# Nanobody variants against a Bacteroidota tautomerase family protein

Target, a tautomerase family protein from Bacteroidota (possibly a single domain of it): MPILNLKISKELDNQEKGSIISSLTELTHTYLKKKKELMAITLTHIAQNNWFVNSESLETLKQHSFYLDIKVTDGTNSKDEKEAYIKAVFDLFESILDNIHTESYVYIEEVKADAYGYSGKTQEYRFIHSRLPRTN

Starting nanobody, with residues numbered sequentially along each chain: QVQLVETGGGLVQPGGSLKLSCAASGSLSSFLRVGWYRQAPGKQRELVATMVEGFSRISEDSVKGRFTISRDNAKNTVYLQMNSLKPEDTAVYYCNAKDLRNTDINYWGQGTQVTVSS

Folding the sequences together gives this model.
Amino acid sequence: MPILNLKISKELDNQEKGSIISSLTELTHTYLKKKKELMAITLTHIAQNNWFVNSESLETLKQHSFYLDIKVTDGTNSKDEKEAYIKAVFDLFESILDNIHTESYVYIEEVKADAYGYSGKTQEYRFIHSRLPRTN
Amino acid sequence: QVQLVETGGGLVQPGGSLKLSCAASGSLSSFLRVGWYRQAPGKQRELVATMVEGFSRISEDSVKGRFTISRDNAKNTVYLQMNSLKPEDTAVYYCNAKDLRNTDINYWGQGTQVTVSS
């Protein structure tokens, strides 16, 4: 059940937001093997004049950038899956953004199952609960 | 195996128009992106336009406002509409697609010649 936080310097209309959400969902499913129905994605626009790399604003550089923070449960993805995901996400935004800055980041944070959750339950609870036999 | 086949090239006078087509052997949804490149004689191949679903981008300043990229998912076809053609647009035009499941893999068509001359 990944949590995705995207910061992006390009101003997006609603159709463009939908396309980015769809593409990120597909990449996260394809490369990290996460269920599409259980992804939470937030978007933040940060204007070029408020985004700095090496003490220069993106506005001065006439460039765009993105920063993706994704949280996944620890131990659920291999090194090769993470490497391929990082590359695919960069290739996506390189195709979308004009003059993408090479210091555009994908951060994969691997979180212990007892350290996050949704609807008031930990991911550890959900894993254990799903494995217990039940009688209705 | 993915195959890309370009059509629509030819000889055209300056100021004319052409519409290039790139038919894919499979669904366009299998690609992270599709695009058009061109290579003029004695020059390096250059990116002209790219399309991710819901986004299009014209990469060459000299063709902005004159070229438009589009797609028809039902026909698995990508288009490049080229208007107000100039002699400097003369090149072989190549369709390209980057694989969604392995972005190190790129598919290329054989190319179609566009010649703009009086």

All structures and binding effects described here were computed and are not experimental findings.

## Round 1

Putting Ser30 to Asp and Phe55 to Ile into the binder sharply lowered its predicted affinity. In the starting design, which served as the reference, Ser30 of CDR1 had no stable target contact, while Phe55 of CDR2 lay against target Lys10, Leu12, Glu16, Ile20 and Ile96. The variant could not be placed reliably on the target, so the cause was unclear. Neither mutation was kept.

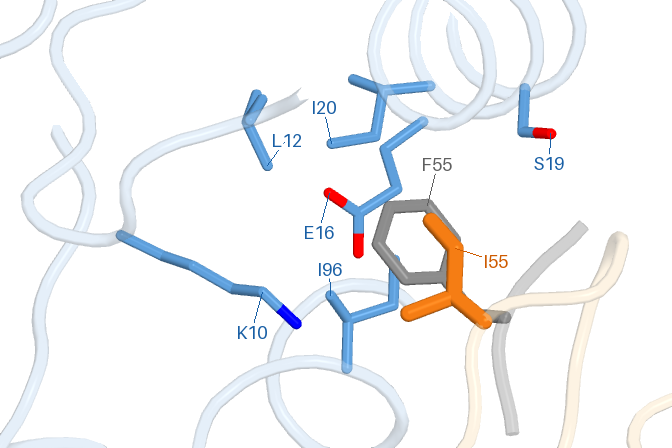
Binder Phe55 to Ile, with the old side chain in gray, the new one in orange, and target Lys10, Leu12, Glu16, Ser19, Ile20 and Ile96 in blue. The close-ups each come from a single predicted structure, whose polar contacts are dashed; the text counts only contacts that most of the models share.

## Round 2

Val52 to Ile with Arg101 to Tyr made the nanobody a much weaker predicted binder. Val52 of CDR2 had rested against target Leu92, and Arg101 of CDR3 had hydrogen-bonded through its backbone to target Tyr31. No dependable binding geometry emerged. The larger isoleucine may have crowded Leu92, or the tyrosine may have disturbed CDR3. The reference stood.

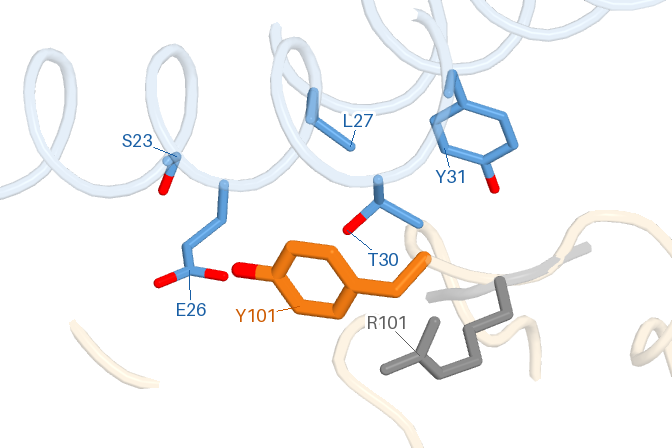
Binder Arg101 to Tyr, with target Ser23, Glu26, Leu27, Thr30 and Tyr31.

## Round 3

Once Leu32 to Ile and Phe55 to Ile were introduced, the modelled interaction weakened. Leu32 of CDR1 had nestled against target Leu27, Asp91 and Leu92, and Phe55 had covered the patch around Ile20 and Ile96. The variant's placement was uncertain. Isoleucine branches closer to the backbone than leucine and may have fitted position 32 less well. The pair was dropped.

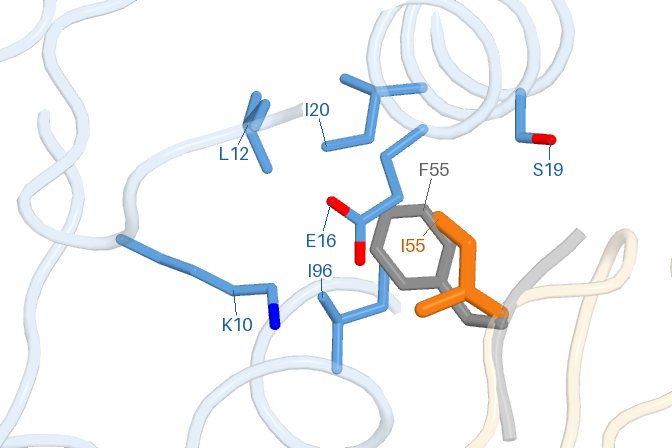
Binder Phe55 to Ile, shown among target Lys10, Leu12, Glu16, Ser19, Ile20 and Ile96.

## Round 4

Judged against the reference, Phe55 to Ile with Asp99 to Ala conferred improved predicted binding. Ile55 gave up the ring's contacts with target Lys10 and Leu12, retained Glu16, Ile20 and Ile96, and added Ser19. An aliphatic side chain thus appeared sufficient for this partly hydrophobic helical surface. Position 99 in CDR3 made no lasting target contact as either residue, and binder Lys98 lost its contact with target Asp91.

Because Ile55 had also appeared in two weaker variants, its effect seemed to depend on the accompanying mutation. Ala99 may have acted indirectly through the shape of CDR3. Both mutations entered the new reference.

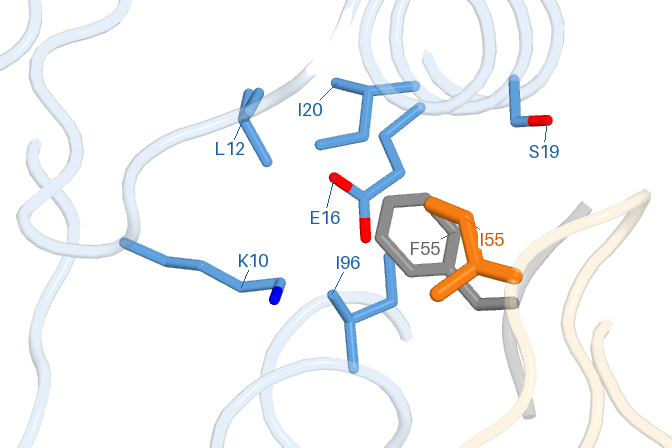
Binder Phe55 to Ile, alongside target Lys10, Leu12, Glu16, Ser19, Ile20 and Ile96.

## Round 5

The variant carrying Arg101 to Lys and Asn102 to Leu was expected to bind far less tightly than the reference, and was discarded. Both CDR3 residues had made backbone hydrogen bonds to target Tyr31, and the new complex was too uncertain to interpret. Lysine preserved the charge, but asparagine can adopt turn conformations that leucine disfavors, so the loop may have changed shape.

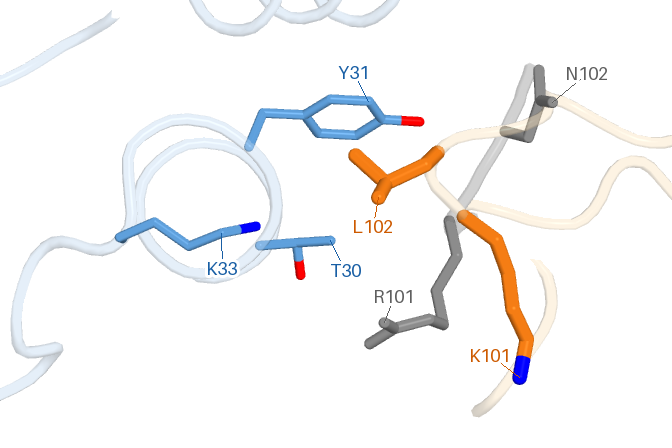
Binder Arg101 to Lys and Asn102 to Leu, overlaid on the earlier design's pose, with target Thr30, Tyr31 and Lys33.

## Round 6

Per the model, Thr50 to Tyr with Asn102 to Val probably lowered affinity by a wide margin. Thr50 of CDR2 had hydrogen-bonded to the backbone of target Ser95, and the Asn102 backbone to Tyr31. No convincing complex was obtained. Tyrosine carries its hydroxyl much farther out than threonine, and valine suits tight turns poorly, so either bond could have suffered. The reference was unchanged.

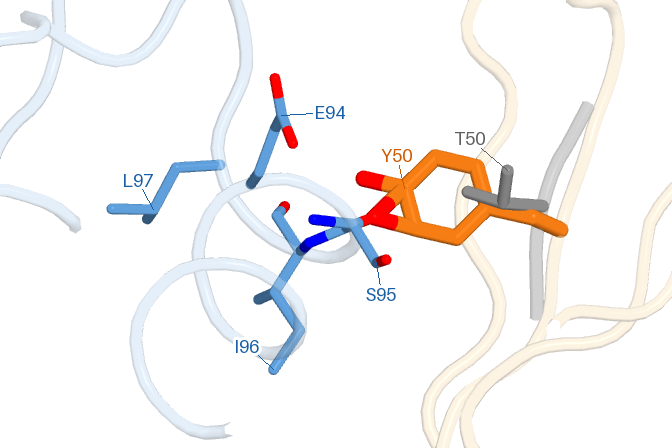
Binder Thr50 to Tyr, with target Glu94, Ser95, Ile96 and Leu97.

## Round 7

When Arg33 to Gln and Arg101 to Leu were put into the binder, predicted affinity fell steeply. Arg33 of CDR1 had leaned on target Ser95, and the Arg101 backbone had engaged Tyr31. The variant's orientation was unresolved. Removing positive charge near a surface bearing Asp91 and Glu94 may have been unfavorable, although neither arginine had formed a salt bridge with the target. Both arginines were retained.

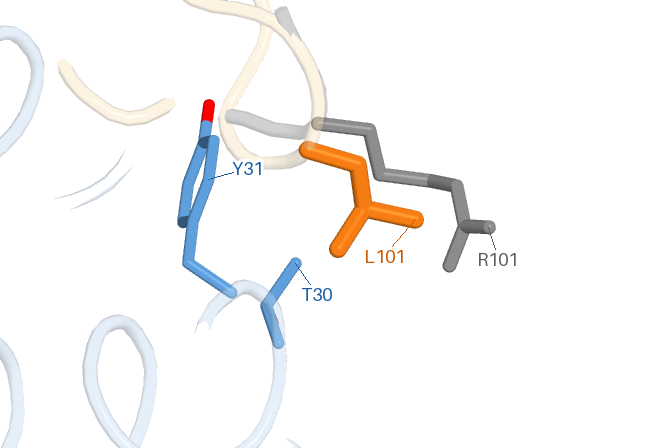
Binder Arg101 to Leu, superimposed on the earlier design's pose, with target Thr30 and Tyr31.

## Round 8

Ile55 to Leu together with Arg57 to Asp made computed binding much worse. Ile55 had contacted target Glu16, Ser19, Ile20 and Ile96. Arg57, also in CDR2, had hydrogen-bonded to the backbone of target Ser95 and formed a salt bridge with Asp98. No new contacts could be trusted, but an aspartate facing Asp98 would plausibly be repelled. The pair was not carried forward.

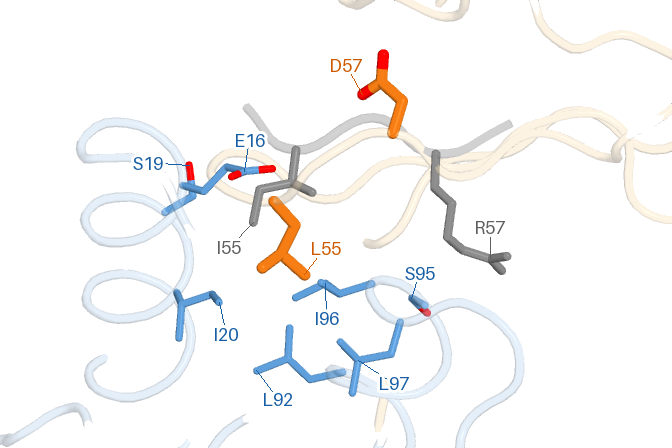
Binder Ile55 to Leu and Arg57 to Asp, laid onto the earlier design's pose, with target Glu16, Ser19, Ile20, Leu92, Ser95, Ile96 and Leu97.

## Round 9

Once Arg101 to Pro and Asp104 to Asn were introduced, the predicted interaction weakened greatly. The Arg101 backbone had bonded to target Tyr31, and Asp104 of CDR3 had formed a salt bridge with target Lys87. The binding mode became uncertain. Proline constrains the backbone and lacks an amide hydrogen, while neutral asparagine cannot form a salt bridge, so either could have contributed. The reference remained in place.

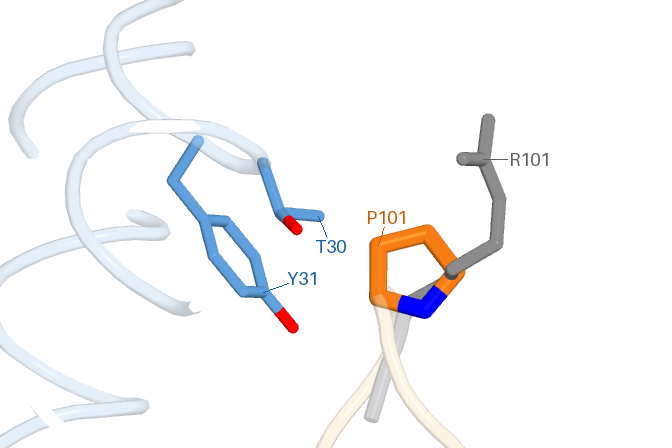
Binder Arg101 to Pro, overlaid on the earlier design's pose, with target Thr30 and Tyr31.

## Round 10

Relative to the reference, Arg33 to Glu with Val52 to Ile conferred greatly diminished predicted binding and was set aside. Arg33 had touched target Ser95, and Val52 had sat against Leu92 and Ile96. The model found no reliable arrangement. Glutamate may have been unwelcome near the acidic target residues, and Ile52, as in round 2, may have been too bulky.

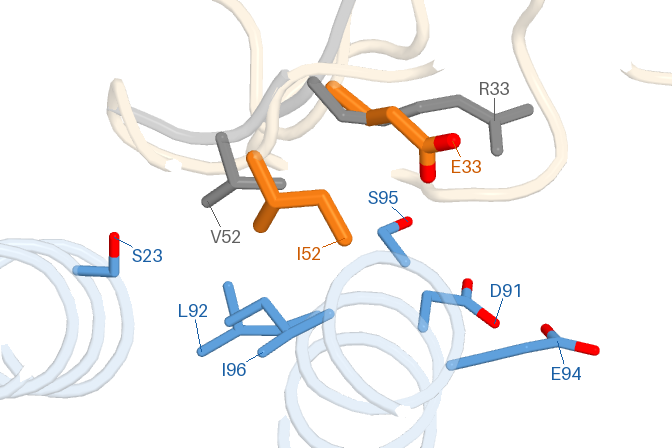
Binder Val52 to Ile and Arg33 to Glu, placed on the earlier design's pose, with target Ser23, Asp91, Leu92, Glu94, Ser95 and Ile96.

## Round 11

The Leu32 to Tyr and Leu100 to Arg variant was expected to bind much less tightly than the reference. Leu32 had fitted against target Leu27, Asp91 and Leu92, and Leu100 of CDR3 had made a backbone hydrogen bond to Tyr31. No well-defined complex resulted. Together with round 3, this hinted that the site around Leu32 was sensitive to shape, although that position never changed alone. Both leucines stayed.

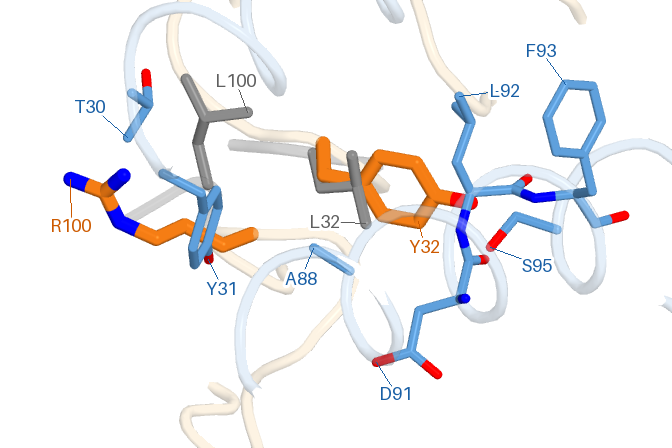
Binder Leu32 to Tyr and Leu100 to Arg, superimposed on the earlier design's pose, with target Thr30, Tyr31, Ala88, Asp91, Leu92, Phe93 and Ser95.

## Round 12

According to the model, Asn102 to Ala with Asp104 to Glu probably reduced affinity substantially. The Asn102 backbone had bonded to target Tyr31, and Asp104 had paired with Lys87. The variant could not be positioned with confidence. Since glutamate preserved the charge, its extra length or the loss of the asparagine may have upset the loop's geometry. Neither mutation was adopted.

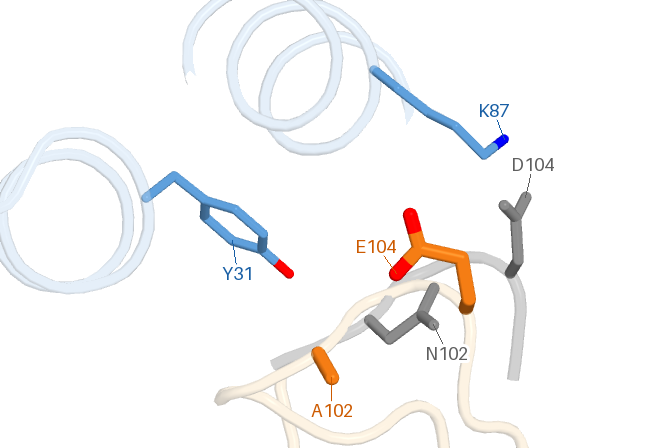
Binder Asp104 to Glu and Asn102 to Ala, with target Tyr31 and Lys87.

## Round 13

With Ser30 to Asp and Gly54 to Val in the binder, predicted affinity rose. Gly54 of CDR2 had made backbone hydrogen bonds to target Gln15 and Ser19. Val54 kept the bond to Ser19 and exchanged the other for side-chain packing against Gln15, while binder Arg57 gained contact with target Leu97.

Position 30 still made no persistent target contact, so the added packing was the more plausible explanation, though it was not isolated. Asp30 and Ile55, unfavorable together in round 1, were tolerated in this background. The variant became the reference.

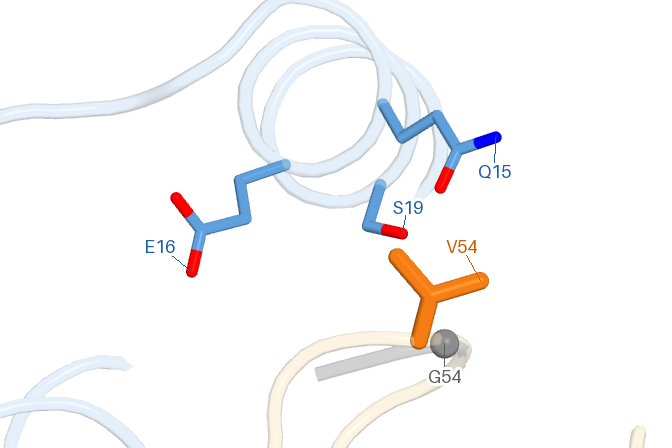
Binder Gly54 to Val, with target Gln15, Glu16 and Ser19.

## Round 14

Arg57 to Asn with Thr103 to Asn made the modelled binding far worse. Arg57 had hydrogen-bonded to the backbone of target Glu94 and Ser95, lain along Leu97 and Asp98, and formed a salt bridge with Asp98. The shorter Asn57 only grazed this region. In CDR3, Thr103 had hydrogen-bonded to target Tyr31 and Asp91 and rested against Ala88. Asn103 lost Asp91, instead bonding to Tyr31 and the Ala84 backbone and contacting Lys87 and Ala88.

Binder Val54 and Arg101 also lost their backbone bonds to target Ser19 and Tyr31, respectively, and binder Leu100 lost contact with target Thr30. The disruption thus appeared to extend across both loops, and the variant was discarded.

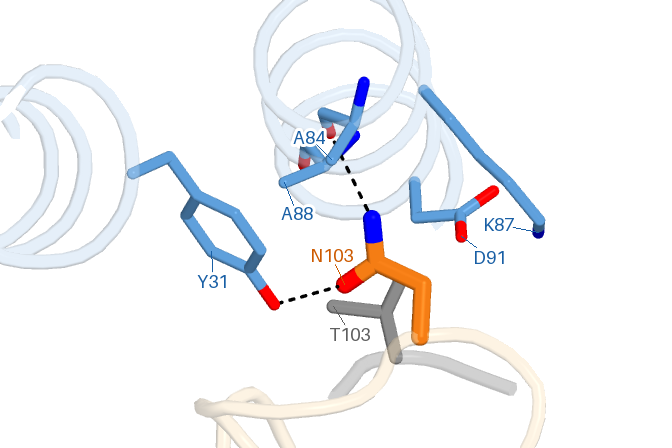
Binder Thr103 to Asn, with target Tyr31, Ala84, Lys87, Ala88 and Asp91.

## Round 15

Once Thr50 to Leu and Leu100 to Pro were introduced, the computed interaction weakened drastically. Thr50 had bonded to the backbone of target Ser95, while Leu100 had rested on Thr30 and bonded through its backbone to Tyr31. No credible binding geometry remained. Leucine lacks the threonine hydroxyl, and proline may have distorted CDR3. The reference was kept.

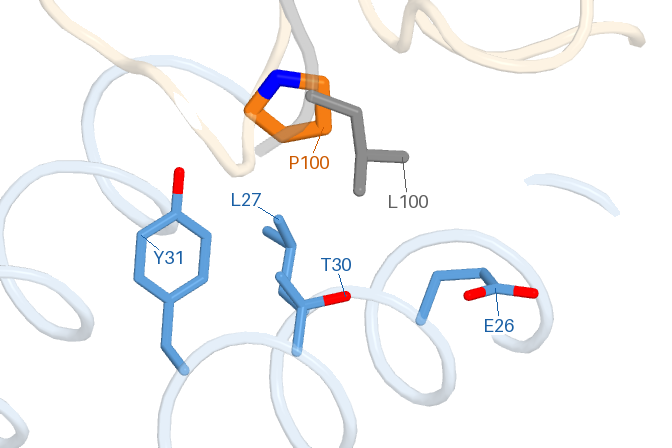
Binder Leu100 to Pro, laid onto the earlier design's pose, with target Glu26, Leu27, Thr30 and Tyr31.

## Round 16

Judged against the reference, Glu53 to Gly with Arg57 to Leu conferred stronger predicted binding. Glu53 of CDR2 had hydrogen-bonded to target Ser19 and Ser22, whereas Gly53 merely brushed Ser19. Leu57 gave up the arginine's hydrogen bonds and salt bridge but settled against target Ile96, Leu97 and Asp98, and binder framework residue Lys64 took over the salt bridge with Asp98.

Elsewhere, binder Val54 gained contact with target Glu16, and binder Thr103 a hydrogen bond to target Lys87. Binder Arg33 lost a hydrogen bond to Ser95, and Asp104 lost its close packing with Lys87 while keeping the salt bridge. Leucine may have supplied nonpolar contact that aspartate and asparagine could not, and glycine may have let CDR2 adjust. Both mutations were carried forward.

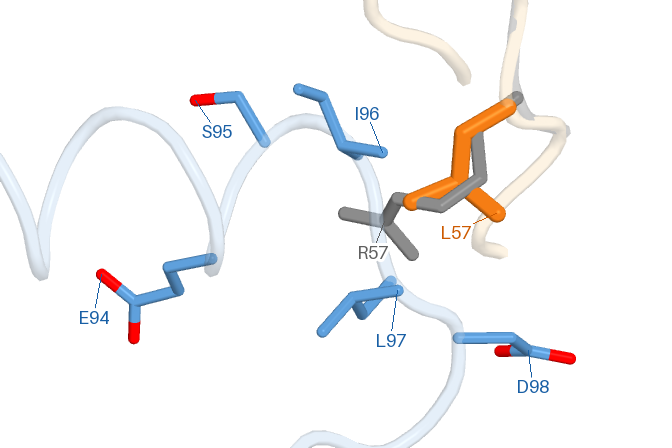
Binder Arg57 to Leu, with target Glu94, Ser95, Ile96, Leu97 and Asp98.

## Final design and what the target favors

The round 16 variant was the best overall, with a confidently modelled interface and far stronger predicted binding than the starting nanobody. It combined Ser30 to Asp, Glu53 to Gly, Gly54 to Val, Phe55 to Ile, Arg57 to Leu and Asp99 to Ala.

Final sequence: QVQLVETGGGLVQPGGSLKLSCAASGSLSDFLRVGWYRQAPGKQRELVATMVGVISLISEDSVKGRFTISRDNAKNTVYLQMNSLKPEDTAVYYCNAKALRNTDINYWGQGTQVTVSS

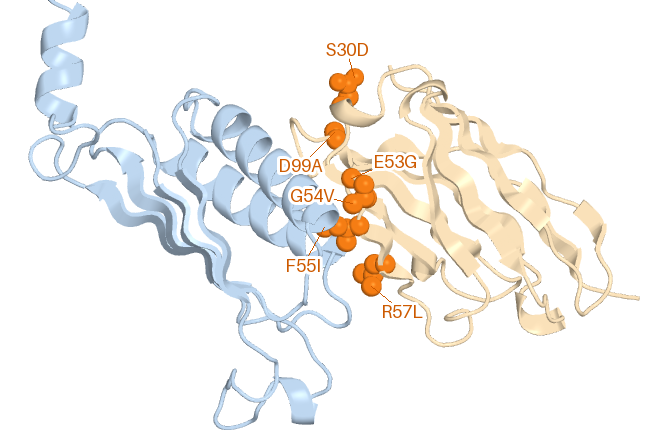
The whole final complex, with the target in pale blue, the binder in pale orange and the side chains that differ from the start as orange spheres.

Because mutations were always paired, preferences at single positions remained inferences. The predictions favored aliphatic binder side chains across the target's mostly helical face: Leu32 against Leu27 and Leu92, Val52 against Leu92 and Ile96, Val54 against Gln15 and Glu16, Ile55 against Ile20 and Ile96, and Leu57 against Ile96 and Leu97.

They also favored a set of polar anchors. Binder Thr50 bonded to the backbone of target Ser95, with Arg33 alongside, and binder Lys64 paired with target Asp98. In CDR3, the backbone from Leu100 to Thr103 engaged target Tyr31, Thr103 bonded to target Lys87 and Asp91, and Asp104 complemented the charge of Lys87.

The predictions argued against reshaping binder position 32, enlarging positions 50 or 52, removing Arg33, or placing a short polar or acidic residue at 57. Every variant altered within residues 100 to 104 was predicted to bind far worse, so that stretch was best left intact, even where it touched the target only through its backbone.